Q: The target is an anti-sigma factor antagonist from Micromonospora, and the binder is a nanobody.

Target: MQLPTPGEGSGRVVLAPVGDLDIATVPGLERTLDEALGRVGLLEIVVDLSAVTFLDSTAVAALLRGAAEAVGRGATLRLIDPQPVVSRVLRITAVGRLLGLPDDHGDRPPGVADPAPWRR

Starting design: QVQLVESGGGLVQPGGSLRLSCAASGRTFSKSGMNWVRQPPGKGLEWVSGISADGLLLTYADSVEGRFTIIRDNDKKMVYLQMTSLKTEDTAVYYCARTNPETGGADYEGQGTQVTVSS

Predicted complex (target, then binder):
């Protein structure tokens, strides 16, 4: 008996990149996002950041484009489990709150965070 | 010939955890998507979870989402299924399976590993 293809069962897919997400690795992320966005019955893309060690502006832009395309197809994209360094980037850029991460740092949203807190 | 060998099954109480392992052989492991499928007692095969060849895309059946995690290590040619919050309905023989590139379905070849969740 043949089983259905992966991803056809639930409407949710998880992307789990590993290591640095930067200009060198973002093209792979974008291809995987495109694959996820093309699945029939897609409801949600979850990007698991737990194994991501670095996130730059190129990667942030790719996630935002993926999120916008997901909305256009009646789905959503959200982020989960960033490591502390990545969480700070997402908080500084305000992308974390936009893409479903809790705003639990305790700082005031406008202007209370150091732009580069890891440099202190 | 068996190219996939499952292990790590056992008897566990509801709410418990297990990690299943799948040891693969062959030079094309890193080029194939991998899956876990299961056969509950007296029932047919049920797809559980899948992972793309590069490990970036993960999928789960509704019944296991949030409780199970699929993992692959292409250097060691291993696939794992980390199971938590186990329920009696998770009782089954679990098989590791390669994604068939022509049909998109899952091809299993091993004998599987038994998971029994007793209550």
């Amino acid at each position: 008996m043949q089983l259905p293809t992966p991803g056809e069962g639930s409407g949710r897919v998880v992307l789990a990149p590993v290591g640095d997400l930067d200009i060198a690795t973002v093209p792979g992320l974008e291809r995987t996002l495109d694959e996820a966005l093309g699945r029939v019955g897609l409801l949600e893309i979850v990007v698991d950041l737990s194994a991501v060690t670095f996130l730059d502006s190129t990667a942030v832009a790719a996630l935002l484009r993926g999120a916008a395309e997901a909305v256009g197809r009646g789905a959503t994209l959200r982020l989960i489990d960033p490591q502390p360094v990545v969480s700070r980037v997402l908080r500084i850029t305000a992308v974390g709150r936009l893409l479903g991460l809790p705003d639990d740092h305790g700082d005031r949203p406008p202007g209370v965070a150091d732009p580069a807190p890891w440099r202190r | 010939q068996v190219q996939l060998v499952e292990s790590g099954g056992g008897l566990v109480q509801p709410g418990g955890s297990l990690r299943l392992s799948c040891a693969a052989s062959g030079r094309t492991f890193s080029k194939s998507g991998m899956n876990w499928v299961r056969q509950p007692p007296g029932k047919g095969l049920e797809w559980v979870s899948g992972i793309s060849a590069d490990g970036l895309l993960l999928t789960y059946a509704d019944s296991v989402e949030g409780r199970f995690t699929i993992i692959r290590d292409n250097d060691k040619k291993m696939v794992y299924l980390q199971m938590t919050s186990l329920k009696t309905e998770d009782t089954a023989v679990y098989y590791c399976a390669r994604t068939n590139p022509e049909t998109g379905g899952a091809d299993y070849e091993g004998q599987g590993t038994q998971v029994t969740v007793s209550s």

How does this design sit?

A: Its CDR2 region lies along a target strand, with backbone hydrogen bonds from binder L56 and L58 to target A16 and V14. Binder L57 rests between that strand and a helix, while V37, W47 and CDR3's A106 meet the target's N-terminal loop. Numbering is sequential along each chain. Nothing here is assayed: all structures and binding effects are a model's predictions.

Q: What does L56D do?

A: It ranks far lower than the start, which remains the template, the best design so far. Leucine lies against target P17 and T32. Losing that nonpolar contact may matter in this background, but the variant cannot be placed reliably, so the cause is uncertain.

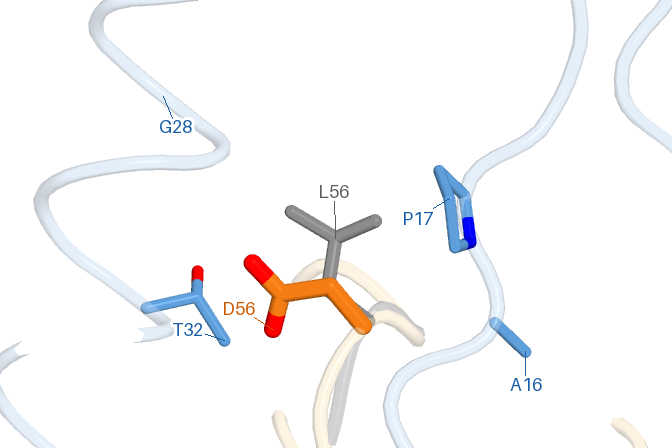
L56D is overlaid on the earlier pose, with the old side chain gray, the new one orange, and target A16, P17 and T32 blue. Here and below, any dashes link polar atoms that lie close in one sampled model; only those that persist from model to model count as bonds in the text.

Q: And S52N, in CDR2?

A: This variant scores above the template and replaces it. Serine has no lasting contact, whereas the longer asparagine hydrogen-bonds to E35 on the target helix. Its neutral amide probably makes a well-placed donor for that carboxylate.

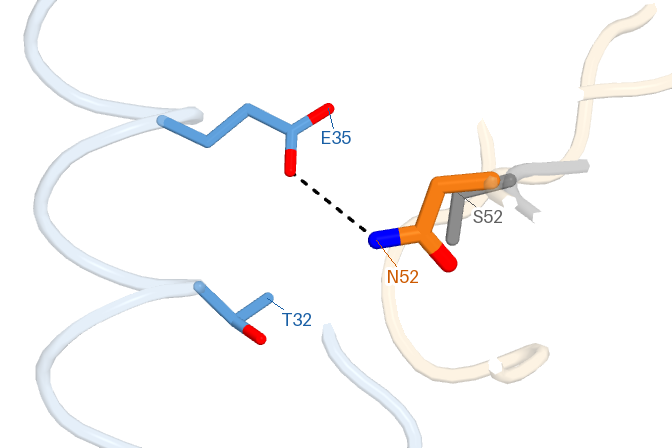
S52N is shown with target T32 and E35.

Q: How does L58F fare?

A: It ranks lower. Phenylalanine keeps leucine's backbone bond and packing with target V14 and adds A16. Nearby, binder L57 gains helix contacts while L56 loses target T32, so the ring may shift its neighbors unhelpfully.

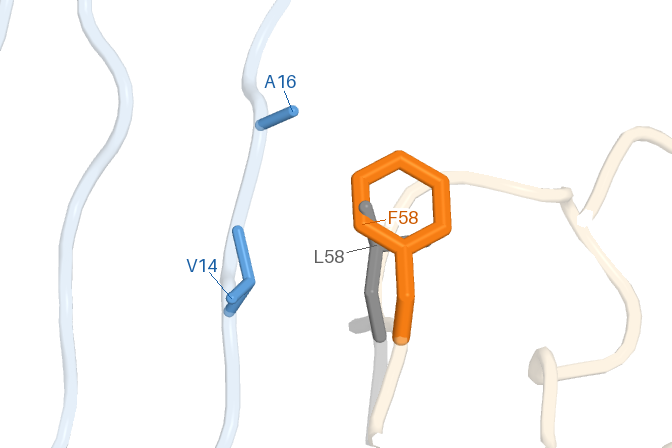
L58F appears beside target V14 and A16.

Q: What about K31E with N52S?

A: The pair is computed to be unfavorable. Position 31, in CDR1, makes no consistent contact either way, and serine at 52 gives up the bond to target E35. That loss is the likelier cause, given how serine and asparagine compare alone.

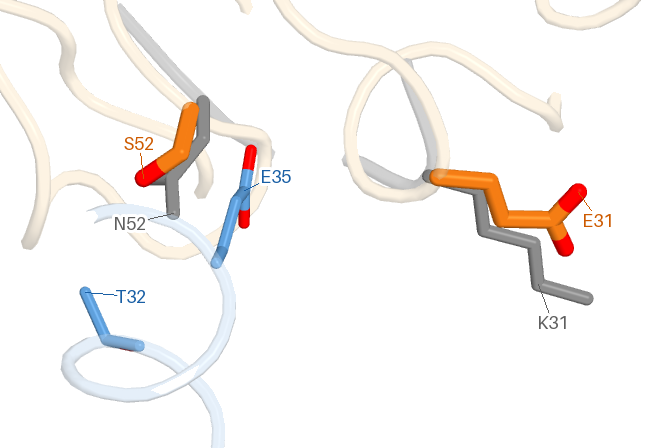
N52S and K31E are drawn with target T32 and E35.

Q: And N35P, just after the CDR1 loop?

A: It scores below the template. Asparagine touches target P6 and proline does not; binder W47 and Y108 also lose target G7 and M1, respectively. Proline lacks a backbone NH and may distort the strand supporting this surface.

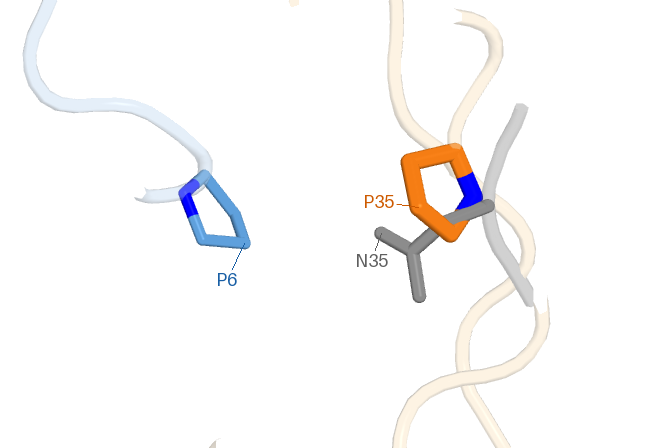
N35P is shown near target P6.

Q: What happens with L57E?

A: The variant ranks far lower. Leucine nestles against target V13, L15 and E35, while glutamate yields no dependable pose. A carboxylate would plausibly be costly among nonpolar side chains and beside another acid.

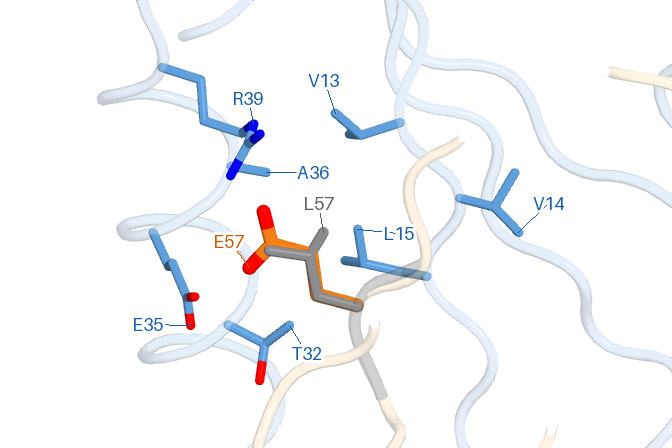
L57E is overlaid on the earlier pose, among target V13, L15, T32 and E35.

Q: How about T59H together with A106W?

A: Together they score below the template. Histidine keeps threonine's contact with target V13 and adds a hydrogen bond to R39. Tryptophan spreads from target L3 to P6, where alanine only grazes L3 and P4. Binder L56 loses target T32, but the contacts do not clearly explain the drop or single out either edit.

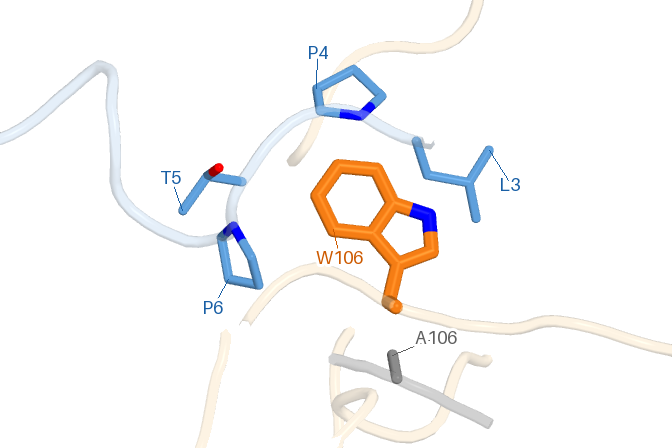
A106W appears with target L3, P4, T5 and P6.

Q: What does G105K do in CDR3?

A: It is computed to be favorable and joins N52 in the template. Glycine only skims the target's N-terminal loop; lysine lies against L3 and T5 and hydrogen-bonds to T5. Binder A106 also gains a backbone bond to target P4, suggesting that the long side chain helps settle the two loops together.

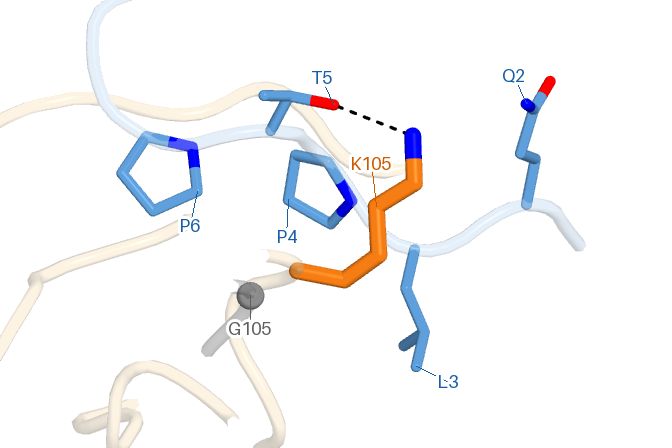
G105K is shown along target Q2 through P6.

Q: And T99M with Y108W, at opposite ends of CDR3?

A: That variant scores far below the template. Methionine presses on target P6, which threonine merely brushes, and tryptophan adds target M1 to tyrosine's L3 contact. However, binder K105 loses target L3 and its bond to T5. The added bulk may displace it, though neither edit is isolated.

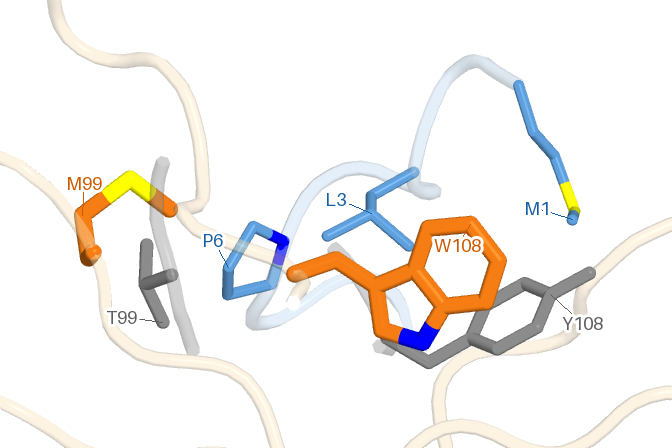
Y108W and T99M are drawn with target M1, L3 and P6.

Q: What about L57K?

A: It ranks far lower. Leucine's contacts with target V13, T32, E35 and A36 give way to an uncertain placement. Since glutamate also fares badly, this partly nonpolar site seems to reject either charge.

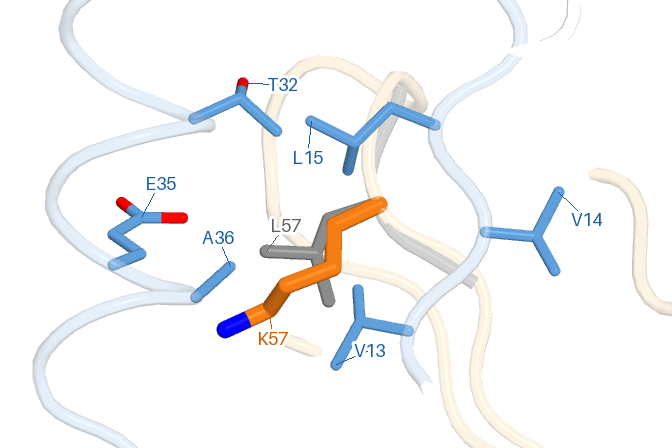
L57K appears among target V13, L15, T32, E35 and A36.

Q: How does N52D compare?

A: The edit is computed to be unfavorable. Aspartate resembles asparagine in shape, but trades the hydrogen bond to target E35 for a negative charge beside it, which probably causes repulsion.

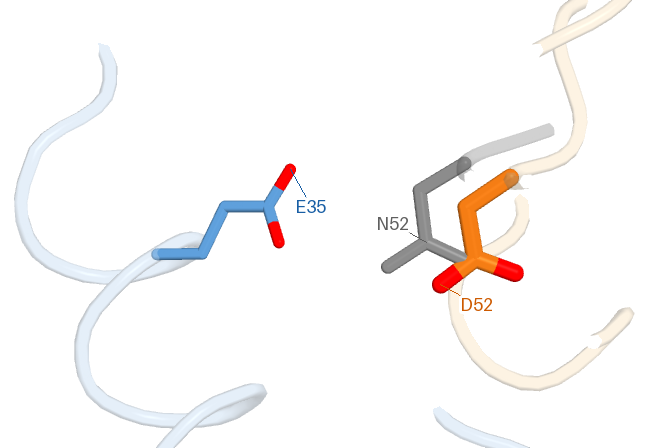
N52D is shown beside target E35.

Q: And L57V with K105G?

A: The combination ranks lower. Valine keeps target T32 and E35 and touches L15, but loses V13 and A36. Glycine forfeits the bond to target T5, and binder A106 loses its backbone bond to target P4. Glycine already ranks below lysine on its own, so valine's share is unclear.

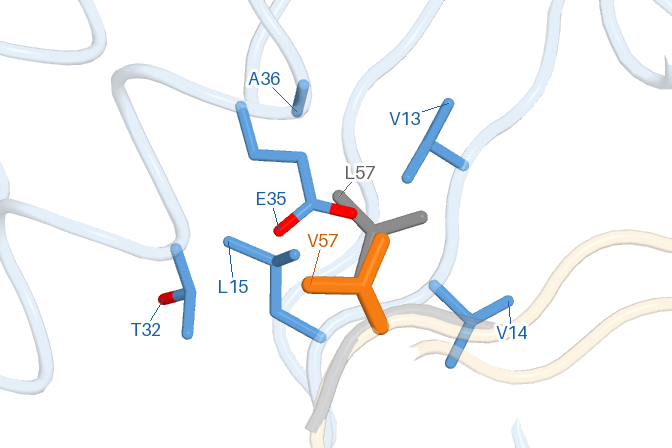
L57V is drawn with target V13, L15, T32, E35 and A36.

Q: What does N52K do?

A: It scores far below the template. A salt bridge to target E35 replaces the hydrogen bond, which hardly explains the fall. Binder L57 loses target A36 and binder A106 loses target P6, so fitting the longer side chain may disturb the pose.

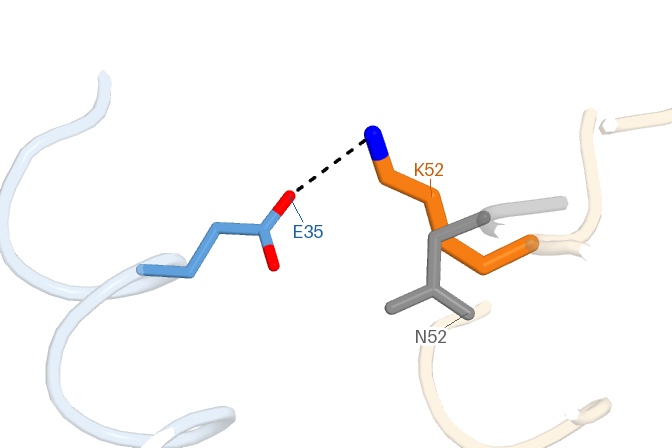
N52K appears next to target E35.

Q: How about A106E?

A: This one ranks lower. Alanine has a backbone bond to target P4 and touches P6, while glutamate only grazes L3 and P4. Binder N35, Y60 and K105 lose contacts too. A charged side chain seems ill suited to this proline-rich stretch.

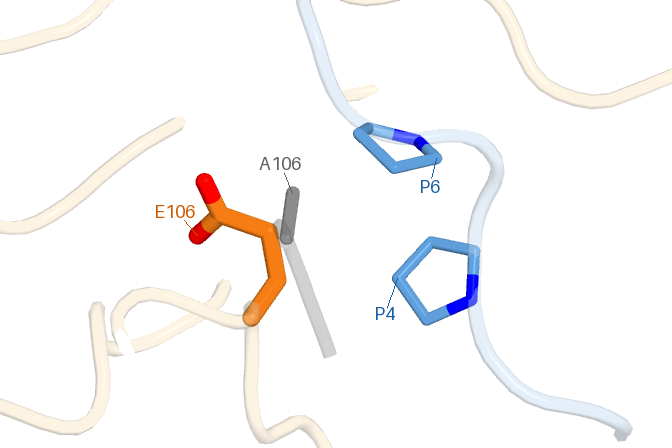
A106E is shown with target P4 and P6.

Q: And A53P with L57I?

A: The two are computed to be unfavorable together. Neither residue at 53 engages the target steadily. Isoleucine, like valine, exchanges target V13 and A36 for L15. Branching near the backbone may fit less well, although proline could also reshape CDR2.

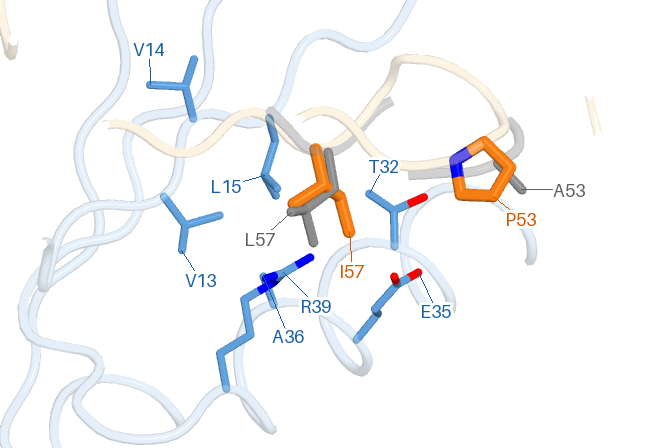
L57I and A53P are drawn with target V13, L15, T32, E35 and A36.

Q: What happens with Y108I?

A: It ranks about level, and the template keeps tyrosine. Both side chains lean on target L3, suggesting that nonpolar contact suffices without an aromatic ring.

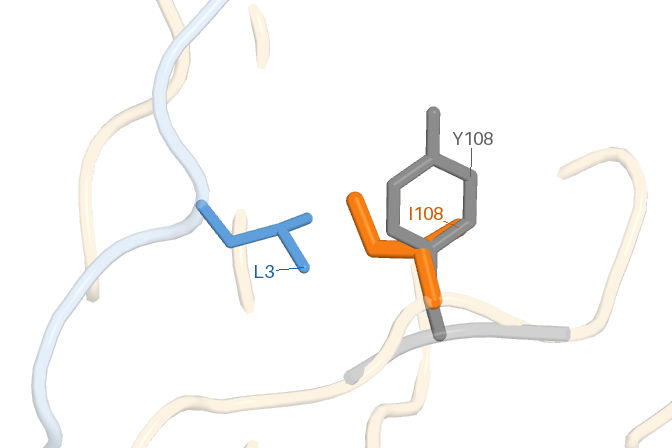
Y108I appears beside target L3.

Q: What about L56D with T59N?

A: The pair ranks higher and becomes the template. Aspartate keeps leucine's backbone bond to target A16 and its contact with T32, and adds a hydrogen bond to T32. Asparagine touches target V13, as threonine does. L56D alone ranks far lower in the starting design, so its effect appears to depend on context. N52, K105 or N59 might let it settle against the helix, but neither new edit can take sole credit.

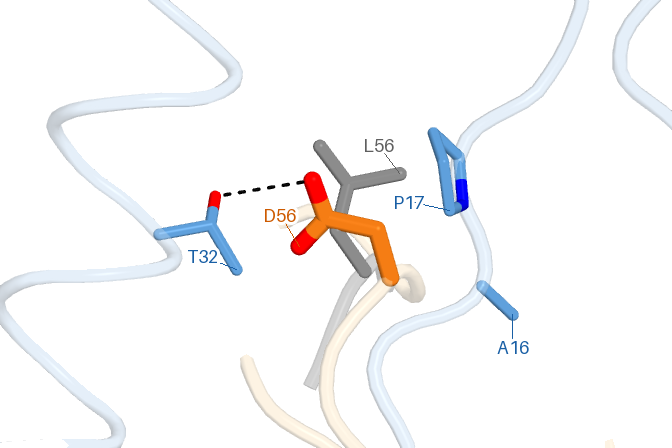
L56D is shown with target A16, P17 and T32.

Q: Which design ranks highest overall?

A: The one carrying S52N, L56D, T59N and G105K. It scores far above the start, with a confidently predicted interface.

Final design: QVQLVESGGGLVQPGGSLRLSCAASGRTFSKSGMNWVRQPPGKGLEWVSGINADGDLLNYADSVEGRFTIIRDNDKKMVYLQMTSLKTEDTAVYYCARTNPETGKADYEGQGTQVTVSS

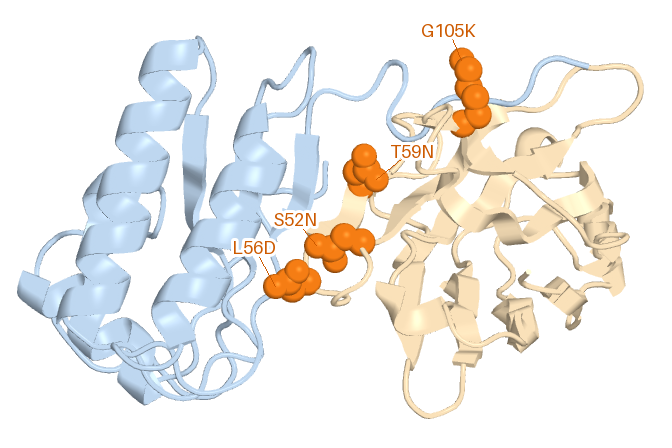
The final complex shows the target in pale blue and the binder in pale orange, with side chains that differ from the start as orange spheres.

Q: What does this target want from a binder?

A: The predictions favor a hold on two regions. At the target's strand and helix, binder positions 56 and 58 supply backbone pairing, with leucine preferred over phenylalanine at 58. Position 57 calls for leucine and no charge. At 52, a compact neutral donor to target E35 ranks above serine or either charge. Aspartate at 56 is favored only in the company of N52, N59 and K105 among these variants.

Along the target's N-terminal loop, the predictions favor binder K105 reaching target T5, a small alanine at 106 and nonpolar contact at 108, backed by binder N35, V37 and W47. They disfavor proline at 35, glutamate at 106, and added bulk at 99 and 108 together. Extra contacts, even a salt bridge, need not improve predicted binding when established ones are lost.